# A nanobody at the helix and strands of a cupin domain

The binder, a 114-residue nanobody, covered a mixed surface on a cupin type-2 domain-containing protein from Alphaproteobacteria. A helix presented a tryptophan, the neighbouring strands carried phenylalanines and glutamates, and loops bordered the site. Nothing was measured in a laboratory: every structure and every outcome was a computed prediction.

Target sequence: MAEKPTEATGLFDTYFQLRADGAAIPMAVTPSFWAELGTEALPFAGWLVSSFDMQPGTTHWECHPKGDELVVVLSGGIEVEFEGRTLSVAAGQTGFIPRGLWHRIVTREPSRTLFLTAGEGTEHRG

Starting nanobody: QVQLVETGGGLVQPGGSLRLSCTASGFTSYIGIMTWYRQAPGKQRELVAVIINGRLAENYTDSVRGRFTISRDNTKNMVYLQMNSLKPEDTAVYYCNVNKDKSWGQGTQVTVSS

Residues are numbered sequentially along each chain, without an antibody numbering scheme. A script chose the substitutions, and each candidate was built on and compared with the baseline, the best design up to that point.

## CDR2 and the bordering loop

Leu56, in the binder's CDR2 loop, rested against target Met54, Gly57, Thr58 and Thr59, and its backbone formed a hydrogen bond with that of Gln55. With Leu56His in place, the binder was predicted to underperform the baseline. No reliable pose emerged, so a mismatch between the polar ring and the methionine surface could only be inferred.

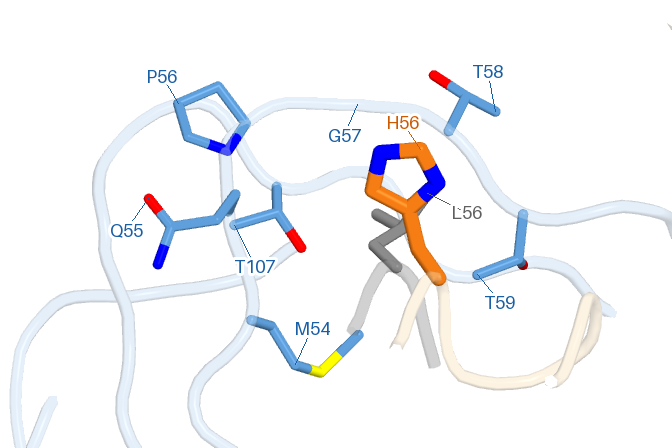
Leu56His near target Met54, Gln55 and Thr59, with the old side chain in gray, the new one in orange and target residues in blue. In every panel, a dashed line is a polar contact in that particular model; a bond that most other predictions lack is treated as absent in the text.

Leu56Ile replaced the same leucine, beside target Met54, with its isomer. Modelled binding fell below the baseline, and the pose was again uncertain. Since isoleucine is also hydrophobic but branches closer to the backbone, shape may have mattered.

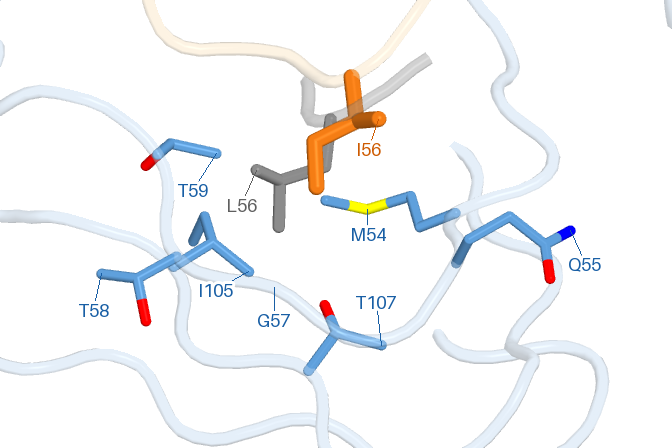
Leu56Ile beside target Met54, Gly57, Thr58 and Thr59.

The next candidate combined Leu56Gln with Gly54Gln, at a CDR2 glycine that grazed target Thr59, His60 and Glu62. The computed outcome was a loss, and the starting design remained the baseline. Without a dependable pose, neither substitution could be singled out.

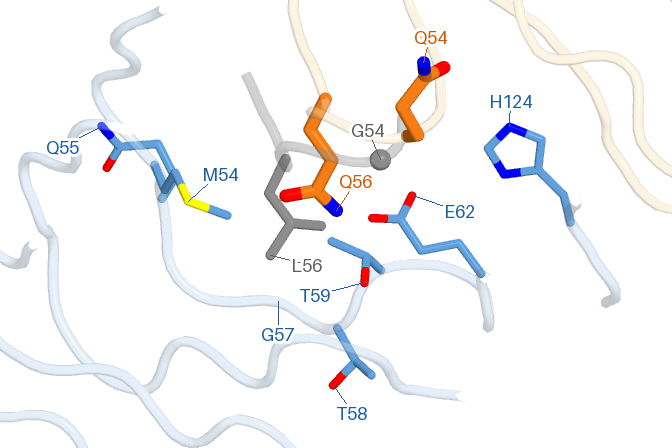
Leu56Gln and Gly54Gln with target Met54, Thr59, Glu62 and His124.

## Around the target's Trp34 and Phe52

Ile52Asn and Ala57Tyr were made together in CDR2, where the isoleucine had touched target Trp34 and Phe52, and the alanine only Phe52. With both in place, the target was predicted to be engaged far better, and this candidate became the baseline.

Binder Tyr57 lay against both aromatic rings, while Asn52 only brushed Trp34. Elsewhere, binder Asn59 reached target Pro31, Lys100 in CDR3 shifted from target Ala35 to Gly38, and Leu56 lost its backbone hydrogen bond. A large ring plausibly covered the aromatic patch better than a methyl group, although neither substitution was tested alone.

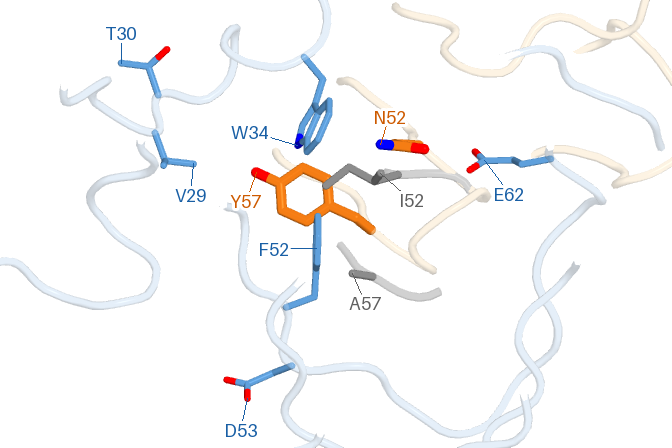
Ala57Tyr and Ile52Asn near target Trp34 and Phe52.

Gly32Tyr and Ile33Leu in CDR1 came with Asn52Leu. The glycine had skimmed target His60 and His124, the isoleucine had leaned on Trp34, and the asparagine had hardly reached that ring. So edited, the binder was expected to bind more strongly, and all three substitutions were carried forward.

Tyr32 settled against target His124, Leu33 kept the contact with Trp34, and Leu52 spanned Trp34 and Phe52. Binder Lys100 returned from target Gly38 to Ala35 and bonded to the Leu37 backbone. Fuller coverage of the target's rings was a likely reason, but the credit belonged to the group.

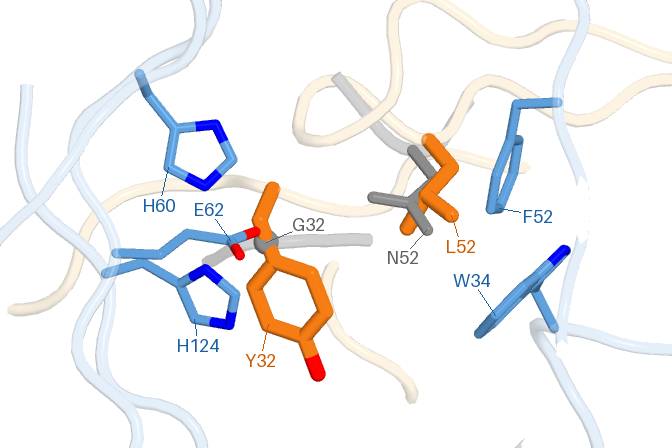
Asn52Leu and Gly32Tyr with target Trp34, Phe52, His60 and His124.

## CDR2 across the strands

Leu56Gly removed the side chain that now lay on target Met54, Gly57 and Thr59. The predicted effect on binding was neutral, and leucine stayed. Glycine made no lasting contact, which suggested that the leucine's packing was dispensable in this baseline. The earlier losses here may have reflected ill-fitting replacements or a more fragile starting interface.

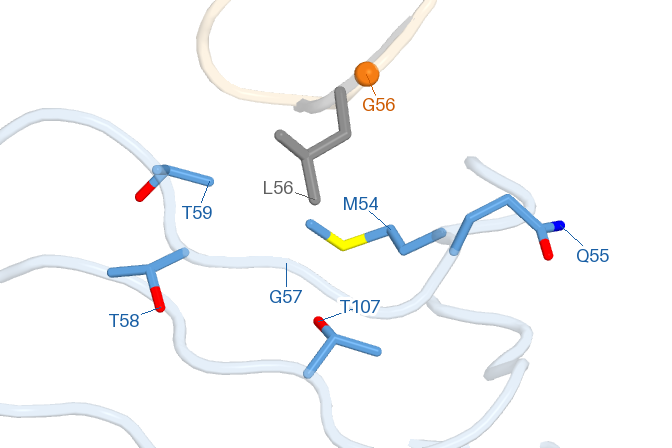
Leu56Gly beside target Met54, Gly57 and Thr59.

Leu52Val, Asn53Ser and Asn59Asp altered residues that had, respectively, covered target Trp34 and Phe52, hydrogen-bonded to His60, and touched Pro31. In the model, this binder appeared to match the baseline, which was retained. Val52 reached only Trp34, Ser53 lost the hydrogen bond, and Asp59 stayed on Pro31. The surrendered contacts seemed to matter little in this combination.

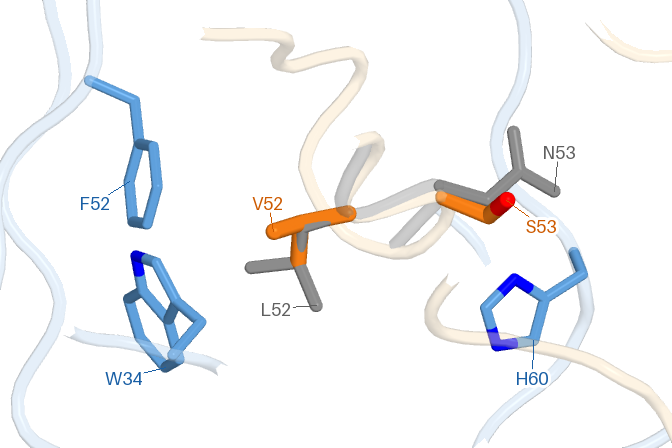
Leu52Val and Asn53Ser with target Trp34, Phe52 and His60.

Another candidate carried Thr35Ile, Arg55Lys and Leu56Ile. Binder Thr35 had grazed target Ala35, and Leu56 had covered Met54 and the adjoining loop. Binder Arg55 had lain across target Phe52 and Phe115 while forming salt bridges with Glu62 and Glu69. With these substitutions included, predicted binding was weaker, and they were dropped.

Ile35 met target Ala35 and Ile56 met Phe52 and Thr59, but Lys55 held no stable contact, and binder Leu52 left target Phe52. Losing the salt bridges was a plausible cause, though not an isolated one.

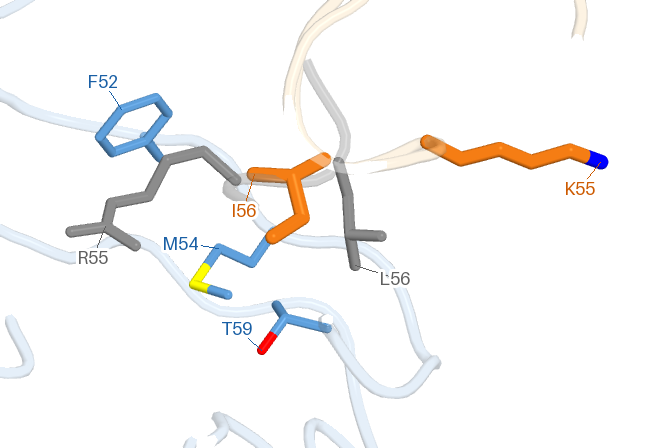
Arg55Lys and Leu56Ile near target Phe52, Met54 and Thr59, with the old binder laid onto the new pose.

Val50Pro, Leu52Phe and Asn53Ser replaced a valine that just reached target Pro31, the leucine on the aromatic patch, and the asparagine bonded to target His60. The computed outcome was a large loss, with no trustworthy pose. Ser53 had been tolerated earlier, so suspicion fell on proline, which restricts the backbone, or on the bulk of the new phenylalanine.

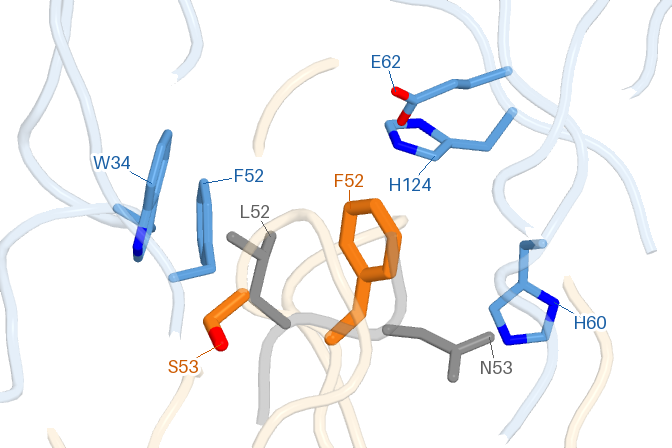
Leu52Phe and Asn53Ser among target Trp34, Phe52, His60 and Glu62.

## The helix and the glutamate pair

Leu33Trp enlarged the CDR1 residue that rested on target Trp34. With it in place, the target was predicted to be engaged far worse than by the baseline. Yet Trp33 touched both Trp34 and Ala35, binder Tyr32 gained target His60, and binder Lys100 bonded to the Ala35 backbone. These added contacts did not explain the loss.

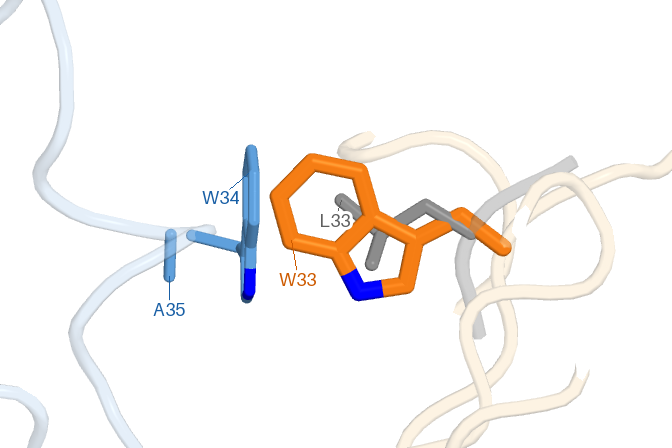
Leu33Trp against target Trp34 and Ala35.

Arg55Lys, at the arginine bridging both target glutamates, was paired with Lys100Tyr. Binder Lys100 had touched target Ala35 and donated hydrogen bonds to the backbone of Trp34 and Leu37. Edited this way, the binder was expected to bind far less strongly.

Lys55 kept both target phenylalanines and Glu62 but lost Glu69, and Tyr100 kept Ala35 without the hydrogen bonds. Binder Val50 gained target Pro31, while Leu52 left target Phe52. Arginine's broad charged group can span carboxylates more readily than lysine's amine, and that amine can serve several backbone carbonyls, so either exchange could have been costly.

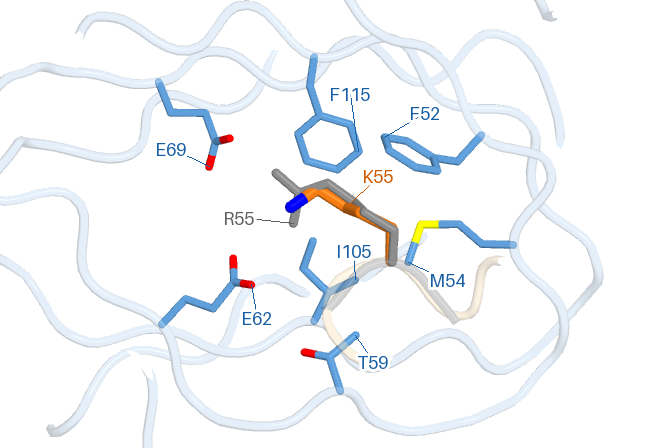
Arg55Lys among target Phe52, Glu62, Glu69 and Phe115.

Tyr32Phe removed a hydroxyl from the ring on target His124, while Arg55Asn shortened and neutralized the side chain serving the glutamates. The prediction was strongly unfavorable, and the baseline again stood.

Phe32 still touched His124, but Asn55 turned to target Gly57 and the Gln55 backbone. Binder Asn53 rearranged its hydrogen bonds toward target Glu62 and the His60 backbone, and both Leu52 and Leu56 lost some packing. The new neutral bonds probably could not replace the arginine's charge and reach.

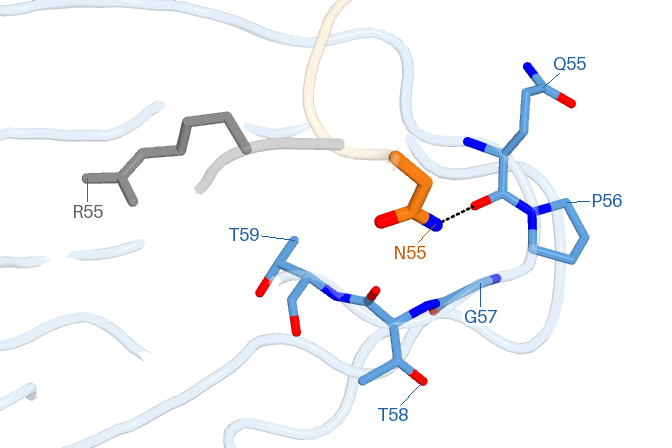
Arg55Asn near target Gln55, Gly57 and Thr59, with the old binder laid onto the new pose.

## The aromatic patch and its margins

Tyr57Arg put a charge in place of the ring covering target Trp34 and Phe52. The modelled binder fell far short of the baseline. Arg57 found no steady partner, and binder Leu52, Asn53 and Leu56 each lost a contact. The charged group apparently suited this patch poorly and unsettled its CDR2 neighbours.

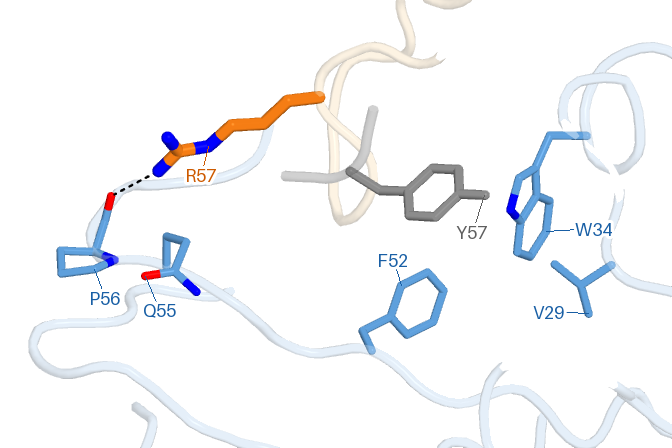
Tyr57Arg near target Val29, Trp34 and Phe52.

Leu52Pro, Arg55Ile and Tyr57Val changed both CDR2 residues on target Trp34, together with the arginine at the glutamates. With this set included, predicted binding was far weaker. No pose was secure enough to interpret, leaving the missing charge, reduced packing and proline's constraint all as possible causes.

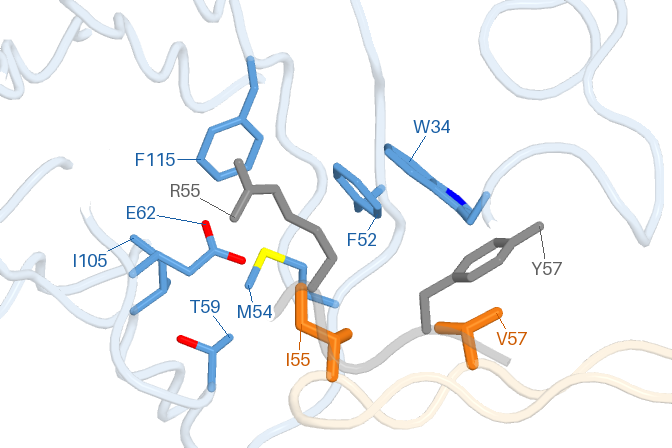
Arg55Ile and Tyr57Val with target Trp34, Phe52, Glu62 and Phe115.

Gly54Asn, Asn59Ser and Lys100Tyr replaced the glycine near target His60 and Glu62, the asparagine on Pro31, and the lysine bonded to the Trp34 and Leu37 backbone. The computed result was a large loss.

Asn54 gained a hydrogen bond to target Glu62, and Tyr100 bonded to the backbone of Trp34 but not Leu37. Ser59 scarcely reached Pro31, and binder Leu33 and Tyr57 both came away from Trp34. Disturbed packing around that tryptophan may have outweighed the new contacts.

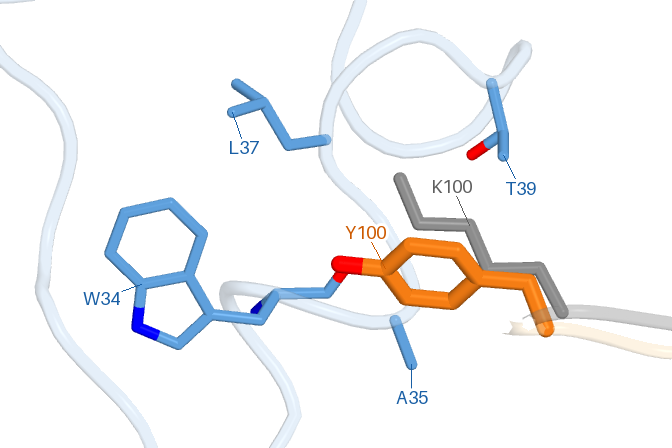
Lys100Tyr beside target Trp34, Ala35 and Leu37.

Tyr57Leu exchanged the ring on target Trp34 and Phe52 for an aliphatic side chain. The target was predicted to be engaged about as well as before, and tyrosine was kept. Leu57 only brushed the two rings. Set beside the arginine result, this suggested that an uncharged, hydrophobic residue mattered more here than an aromatic one, at least with binder Leu52 present.

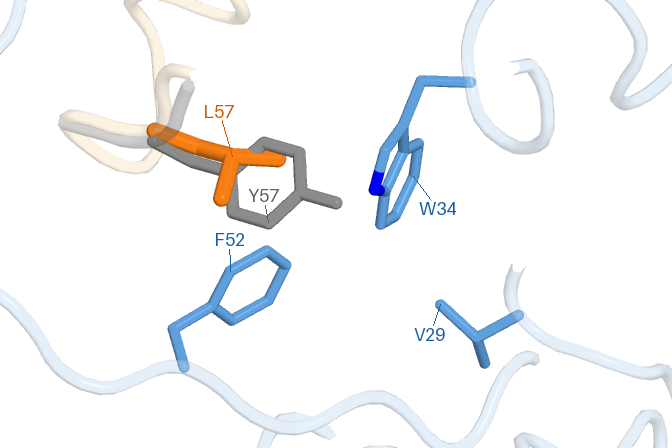
Tyr57Leu near target Val29, Trp34 and Phe52.

Glu58Thr changed a CDR2 residue that had no persistent contact with the target. The edited binder was expected to bind more strongly, and it became the baseline. Thr58 made no steady contact either, so the contacts offered no explanation. Removing a negative charge, or favouring an extended backbone beside binder Tyr57, might have helped indirectly.

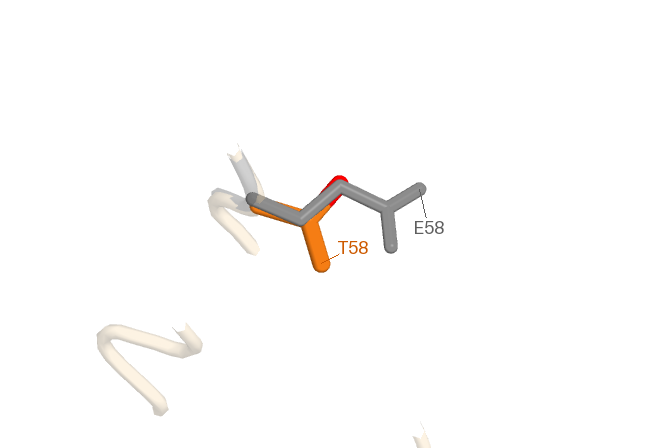
Glu58Thr, with no target residue close enough to be drawn.

## The interface as a whole

The best design carried Gly32Tyr, Ile33Leu, Ile52Leu, Ala57Tyr and Glu58Thr. Its interface was modelled with confidence, and it was predicted to bind far better than the starting nanobody.

Final sequence: QVQLVETGGGLVQPGGSLRLSCTASGFTSYIYLMTWYRQAPGKQRELVAVILNGRLYTNYTDSVRGRFTISRDNTKNMVYLQMNSLKPEDTAVYYCNVNKDKSWGQGTQVTVSS

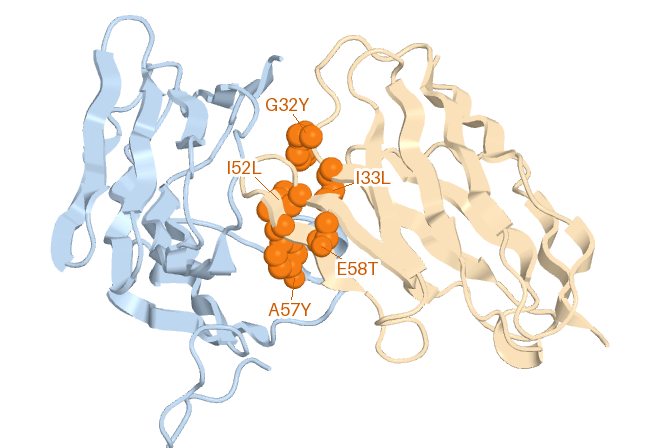
The final complex, with the target in pale blue, the binder in pale orange and the side chains that differ from the start as orange spheres.

The predictions favored hydrophobic cover for target Trp34 and Phe52: tyrosine or leucine at binder position 57, and moderately sized aliphatic residues at 33 and 52. They also favored binder Arg55, which joined packing on the phenylalanines to salt bridges with target Glu62 and Glu69, and Lys100, which bonded to the target backbone by the helix. Every candidate replacing either fared worse, although each carried other substitutions. Binder Tyr30 and Tyr32 covered the edge around target His124, and threonine was preferred to glutamate at binder position 58.

The predictions argued against tryptophan at binder position 33, arginine at 57 and, less directly, prolines in CDR2. Position 56 could lose its side chain in a later baseline, but accepted neither histidine nor isoleucine in the starting design. Overall, they favored a binder that kept the aromatic patch covered and both glutamates paired over one that simply added contacts.